Client: A methionine at the very tip of the target's chain forms part of this binding site. The target is UPF0102 protein HMPREF1863_01494 from Peptoniphilaceae, and its partner is a 74-residue minibinder.

Target sequence: MNLGQVGEELAVRFLKERGHEIVERNFRFAHGEIDIISFHKGVLIFTEVKTRRSERYGRPMEAVDSFKRRQIFTTAEYFLSTQSIRYHSTRFDVIEVFIGEQSMIHYIKNAFNGNDLEA

Starting binder: MILKVYAVIIDYKNEENADVKELEVEIDEDDTYKTAKKKIKKQVDNDPRLKGWYLDGFYPSDKATGGAKLKPKQ

Backbone model:
Amino acid sequence: MNLGQVGEELAVRFLKERGHEIVERNFRFAHGEIDIISFHKGVLIFTEVKTRRSERYGRPMEAVDSFKRRQIFTTAEYFLSTQSIRYHSTRFDVIEVFIGEQSMIHYIKNAFNGNDLEA
Amino acid sequence: MILKVYAVIIDYKNEENADVKELEVEIDEDDTYKTAKKKIKKQVDNDPRLKGWYLDGFYPSDKATGGAKLKPKQ
Repeated sequence: MNLGQVGEELAVRFLKERGHEIVERNFRFAHGEIDIISFHKGVLIFTEVKTRRSERYGRPMEAVDSFKRRQIFTTAEYFLSTQSIRYHSTRFDVIEVFIGEQSMIHYIKNAFNGNDLEA
Repeated sequence: MILKVYAVIIDYKNEENADVKELEVEIDEDDTYKTAKKKIKKQVDNDPRLKGWYLDGFYPSDKATGGAKLKPKQ
């Protein structure tokens, strides 16, 4: 596995240990991709995984840029249009996986939402 | 105590080739991450099933036996 694949694998295990059901991985539509789609306590969650080799942990998360957020929202909307999963709400999360000397996982719930991209 | 960890291991011949292994390790409750890493490194280096791999880092499982958590490095 390459570094990104290791990071995604760790993120999936991290979410499973926290009670998430993994619905889909690497879901693609048009020009977008969602790394992990999970379900937890009635919430359908779209997670972007950022994998980094860093010599220091605790570094602030870099924001998901507006172009990437747009691609994620479009891809999520397509997923929802093709699914019959019952859910109460949706959420967009980020997981940062630090590999090496800073072996930690940083989970940011509600990292962004669809309202941020609607003008 | 026995802690379940996810170990990131790297291929000695290709540093771009990595894997994740679930390991059970015996550590003390007061072990820092650094001390625990040394113990896990010794276990990986001595495991014939992992010949050709070395430990890069590890992540404690939330399902760890006894609920032990590692202290942060100072």

How do they meet?

Consultant: All the structures and binding outcomes here are computed, not measured. The binder's Tyr6, Val8 and Val20 lie against a target helix carrying Val6, Leu10, Arg13 and Glu17. Its Tyr59 spans the target's Leu10 and the stretch from Ser103 to Ile105, while its Ala18 pairs backbones with the target's Met1.

Client: Does binding get worse or better with Val8→Phe and Asp19→Phe in the binder?

Consultant: Worse, most likely, so the start remains the incumbent, our best design so far. Val8, on the first strand, rests against the target's Val6, while Asp19, on the second, only grazes the target. The mutant cannot be placed reliably, so crowding by a larger ring is just a guess.

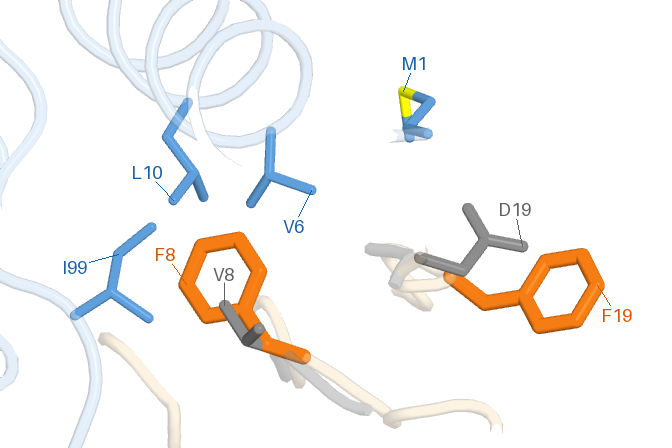
Val8→Phe and Asp19→Phe overlaid on the earlier pose near target Met1, Val6, Leu10 and Ile99, with old side chains gray, new ones orange and target residues blue. Here and below, any dashes link polar atoms that lie close in one sampled model; the text follows the consensus of the predictions, so the two can differ.

Client: Is the mutant with Val20→Arg and Asp62→Pro worse at binding than the incumbent?

Consultant: Yes, it is predicted to be far worse, and is dropped. Val20, on the second strand, covers the target's Val6 and Leu10. Asp62, in a loop, makes a backbone hydrogen bond to the target's Glu17 and a salt bridge to Arg18. No trustworthy pose emerges for the mutant. Arginine may put charge on a greasy patch, or proline may distort the loop.

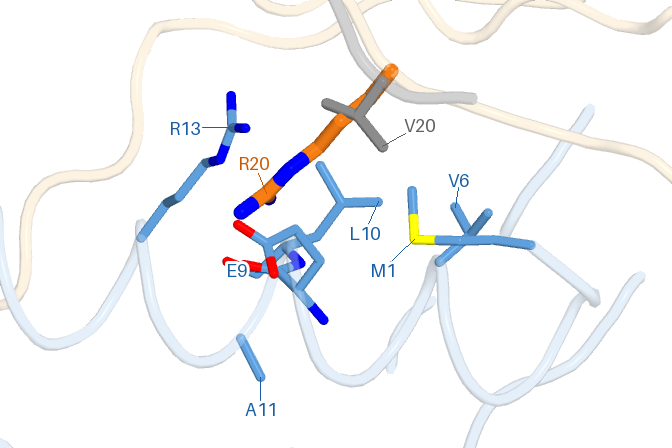
Val20→Arg overlaid on the earlier pose beside target Val6, Glu9, Leu10 and Arg13.

Client: What's the binding verdict on Glu22→Gly with Asp62→Asn?

Consultant: Indifferent: no real change is predicted, and the incumbent stays. Glycine gives up the second strand's faint touch on the target's Arg13. Asn62 keeps the backbone bond to the target's Glu17, but sheds both the repulsion from that residue and the salt bridge to Arg18. Those effects may cancel.

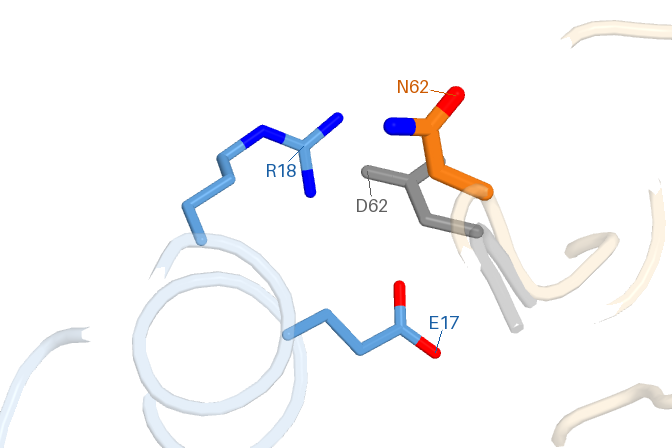
Asp62→Asn beside target Glu17 and Arg18.

Client: Is the Lys63→Phe mutant a stronger binder than the incumbent?

Consultant: Yes, far stronger by prediction, and it becomes the incumbent. The loop's lysine hardly reaches the target's Glu17, whereas phenylalanine nestles against Arg13, Phe14, Glu17 and Ile105. The ring probably suits both the hydrophobic residues and the carbon stems of the charged ones. Elsewhere, the binder's Val8 gains the target's Ile99, and its Tyr6 lets go of the target's Glu17.

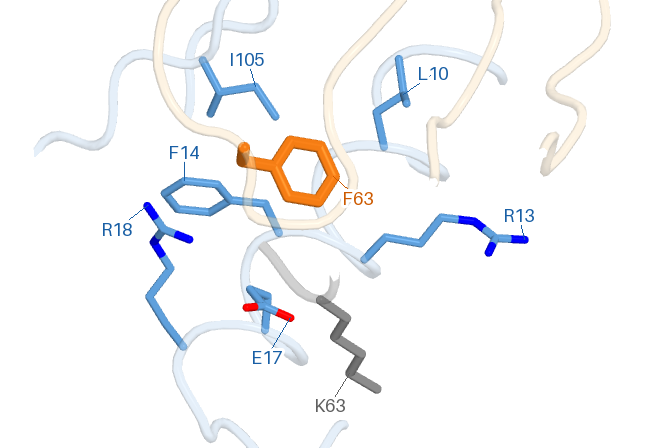
Lys63→Phe, with the old binder overlaid on the new pose, among target Arg13, Phe14, Glu17 and Ile105.

Client: Could Val8→Phe with Asn17→Met cost the binder some of its grip?

Consultant: Yes, the modelled grip loosens sharply, so neither is kept. Val8 sits against the target's Val6 and Ile99, and the loop residue Asn17 hydrogen-bonds to the backbone of the target's Met1. The mutant's placement is uncertain. Both mutants containing Phe8 lose ground, which suggests limited room there, though neither isolates that swap.

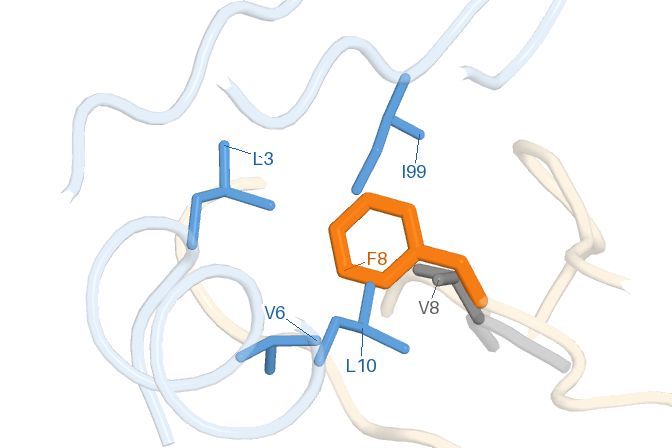
Val8→Phe near target Leu3, Val6, Leu10 and Ile99.

Client: Does binding get worse or better with Tyr6→Trp and Gly57→Tyr?

Consultant: Much worse, most likely, and the incumbent holds. Tyr6, on the first strand, leans on the target's Arg13, while Gly57, on the third, skims the target's Gly100 and Ser103. Both swaps add bulk that could hold the surfaces apart, but there is no dependable pose to confirm it.

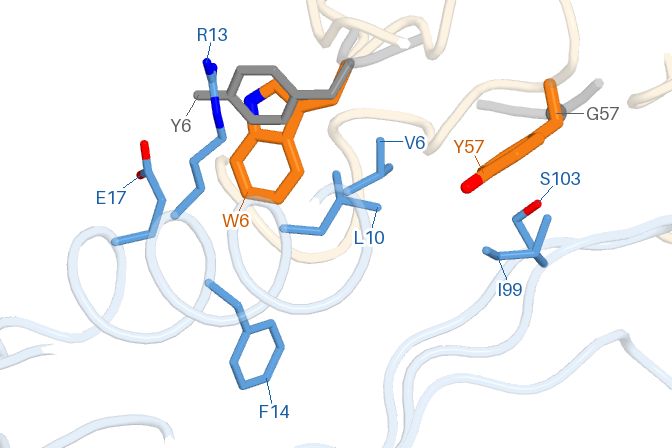
Tyr6→Trp and Gly57→Tyr near target Leu10, Arg13, Ile99 and Ser103.

Client: Is the mutant with Glu16→Thr and Ala18→Phe worse at binding than the incumbent?

Consultant: Yes, far worse in the predictions, so it is set aside. Loop position 16 brushes the target's Met1 and Asn2 either way. Phe18, on the second strand, keeps the backbone bond to the target's Met1 and adds contact with Leu3 and Val6, while the binder's Tyr33 loses the target's Gln102. These contacts don't explain so large a drop.

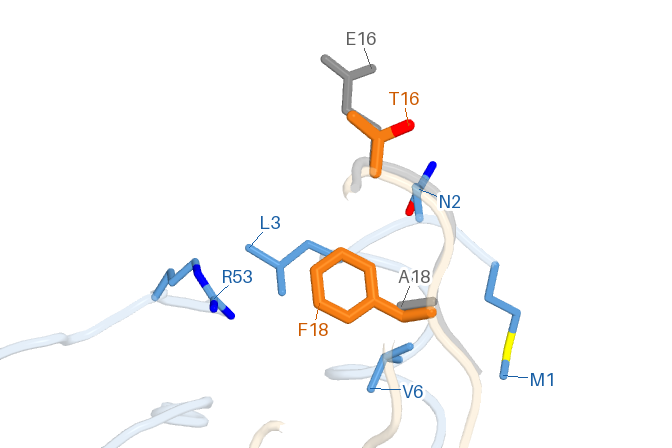
Ala18→Phe and Glu16→Thr near target Met1, Asn2, Leu3 and Val6.

Client: What's the verdict on Val20→Ile with Asp56→Phe?

Consultant: Favorable: stronger predicted binding, and both join Phe63 in the incumbent. Ile20 keeps the target's Val6 and Leu10 and extends to Glu9 and Arg13. On the third strand, Phe56 trades a salt bridge with the target's Arg53 for packing against Leu3, Arg53, Ile99 and Gly100. The binder's Lys37 also gains a hydrogen bond, and its Asn17 loses one. Burying more nonpolar surface plausibly helps, but neither swap can take the credit alone.

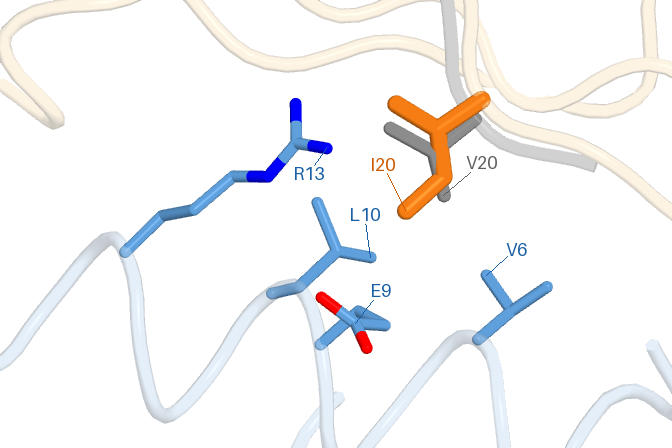
Val20→Ile beside target Val6, Glu9, Leu10 and Arg13.

Client: Do Lys37→Phe and Tyr59→Phe make a stronger binder than the incumbent?

Consultant: Yes, stronger as computed, and both are carried forward. In the binder's helix, position 37 exchanges its bond to the backbone of the target's Gly100 for contact with Glu101. On the third strand, Phe59 loses tyrosine's bond to the backbone of the target's Phe98, keeps Leu10, Ser103, Met104 and Ile105, and adds Val97 and Ile99. Such oily surroundings may prefer a ring without a hydroxyl, though the two swaps are judged together.

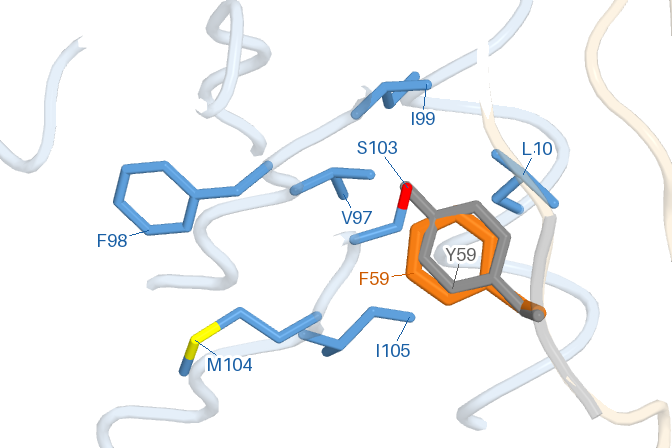
Tyr59→Phe among target Leu10, Val97, Phe98, Ile99, Ser103, Met104 and Ile105.

Client: Could Tyr6→Phe with Asp62→Asn cost some grip?

Consultant: No, the expected grip stays as before, and so does the incumbent. Either ring at position 6 lies against the target's Leu10 and Arg13, so the hydroxyl looks dispensable. Asn62 replaces a slight touch on the target's Glu17 with a backbone bond to Arg18, without evident benefit.

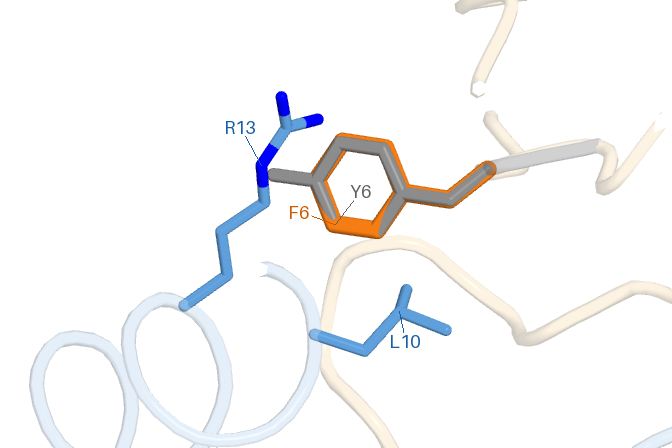
Tyr6→Phe beside target Leu10 and Arg13.

Client: Is binding worse or better with Glu16→Arg and Phe59→His?

Consultant: Far worse, most likely, and both are discarded. Position 16 still only grazes the target's Met1 and Asn2. His59 retains the target's Ser103 and Met104 but loses Leu10, Val97, Ile99 and Ile105. A smaller, polar ring abandoning that hydrophobic cluster seems the likelier cause, although Arg16 may contribute.

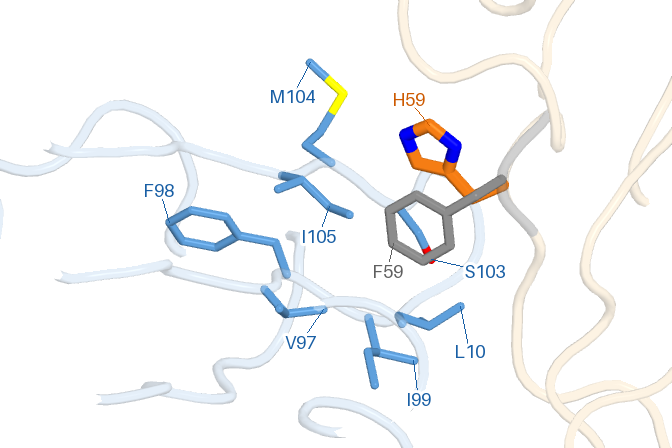
Phe59→His among target Leu10, Val97, Ile99, Ser103, Met104 and Ile105.

Client: Does the mutant with Phe56→Ile and Phe63→Gly bind worse than the incumbent?

Consultant: Yes, worse by prediction, so both phenylalanines stay. Ile56 holds on to the target's Arg53 and Ile99 and adds a backbone bond with Gly100, but loses Leu3. Gly63 surrenders the target's Arg13, Phe14 and Ile105 and scarcely reaches Glu17. That fits the earlier gain from Phe63, without telling us what Ile56 does alone.

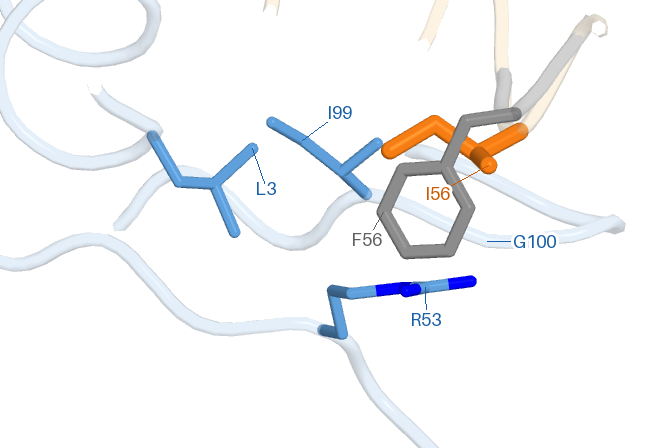
Phe56→Ile near target Leu3, Arg53, Ile99 and Gly100.

Client: What's the binding verdict on Ile20→Phe with Tyr33→His?

Consultant: Indifferent: computed binding hardly moves, and neither is adopted. Phe20 adds the target's Met1 and Arg13 to isoleucine's contacts, while the binder's Glu22 loses its salt bridge to that arginine. In the binder's helix, His33 stays against the target's Gln102 and Ser103, but trades tyrosine's hydrogen bonds with Ser103 for one to the Glu101 backbone. Gains and losses may balance.

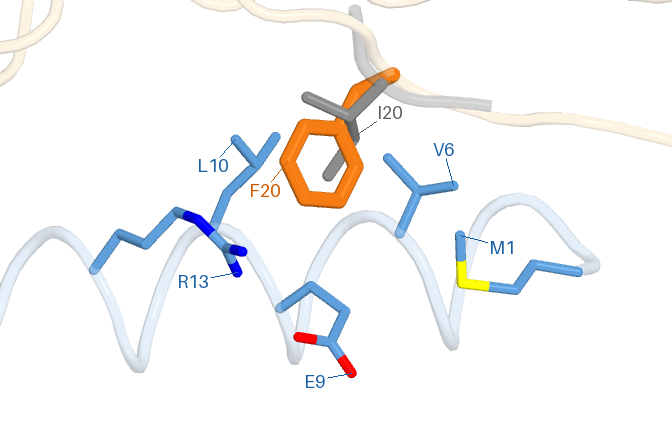
Ile20→Phe beside target Met1, Val6, Glu9, Leu10 and Arg13.

Client: Is the Asp19→Asn mutant a stronger binder than the incumbent?

Consultant: No, it is predicted to be equivalent, and Asp19 stays. Both side chains make only glancing contact with the target's Met1 and Val6, so the charge here seems to matter little.

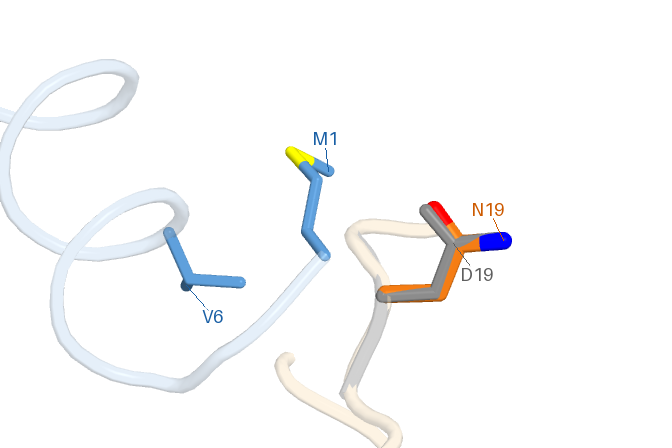
Asp19→Asn near target Met1 and Val6.

Client: Could Lys73→Gln cost the binder any grip?

Consultant: No, the modelled grip is much the same, and the incumbent stands. Neither residue at this loop position makes lasting contact with the target, which probably explains it.

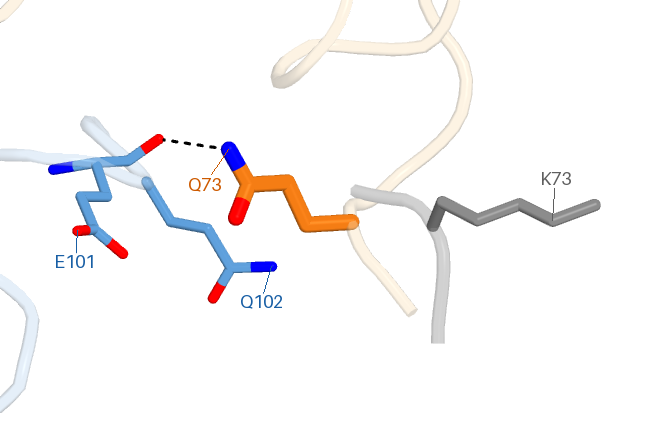
Lys73→Gln, shown with target Glu101 and Gln102.

Client: Does binding get worse or better with Phe37→Leu?

Consultant: Most likely neither, so Phe37 remains. Leucine rests on the target's Glu101 just as the ring does, suggesting that aromaticity is unnecessary here. The binder's Gly66 gains a backbone bond with the target's Ile105, while its Tyr33 loses the bond to the backbone of the target's Ser103.

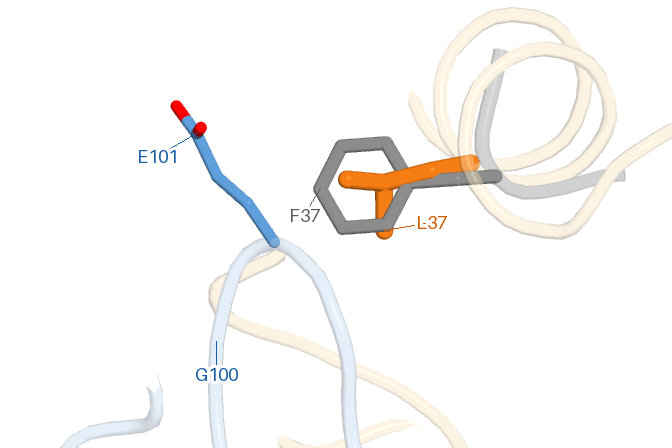
Phe37→Leu beside target Gly100 and Glu101.

Client: Which design comes out best overall?

Consultant: The one carrying Val20→Ile, Lys37→Phe, Asp56→Phe, Tyr59→Phe and Lys63→Phe. It is predicted to bind far better than the start, with a confidently modelled interface.

Its sequence is: MILKVYAVIIDYKNEENADIKELEVEIDEDDTYKTAFKKIKKQVDNDPRLKGWYLFGFFPSDFATGGAKLKPKQ

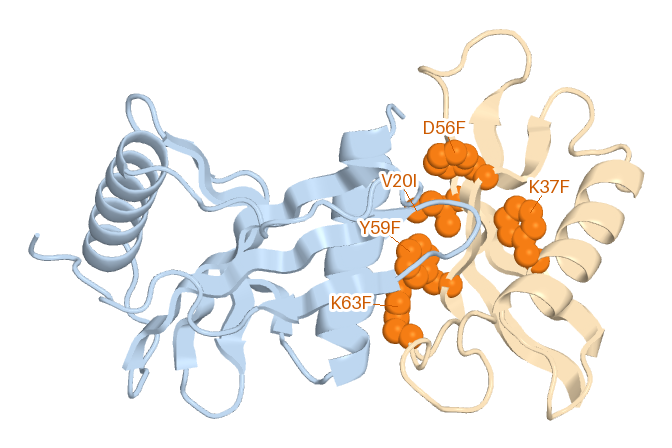
The whole final complex, with the target pale blue, the binder pale orange and side chains that differ from the start as orange spheres.

Client: So what does this target want from a binder?

Consultant: The predictions favor hydrophobic side chains covering the target's helix and the neighboring strands. The clearest case is the binder's Phe63, against the target's Arg13, Phe14, Glu17 and Ile105, because that swap gives a large gain alone. Paired swaps support Phe59 in the target's cluster of Leu10, Val97, Ile99 and Ile105, Phe56 beside the target's Leu3, Arg53 and Ile99, and Ile20 over the target's Val6 and Leu10.

Around that core, the favored binder keeps a compact Val8, Ala18 with its backbone bond to the target's Met1, and Tyr33 hydrogen-bonded to the target's Ser103. There appears to be latitude for phenylalanine at binder positions 6 and 20, histidine at 33 and leucine at 37, while removing the charge at 19, 62 or 73 offers no evident gain.

The predictions argue against histidine at 59, stripping the ring from 63, arginine at 20, proline at 62, and extra bulk at 6, 8, 18 or 57. Each of those warnings comes from a double mutant, so treat it as a caution about that position, with the partner swap possibly sharing the blame.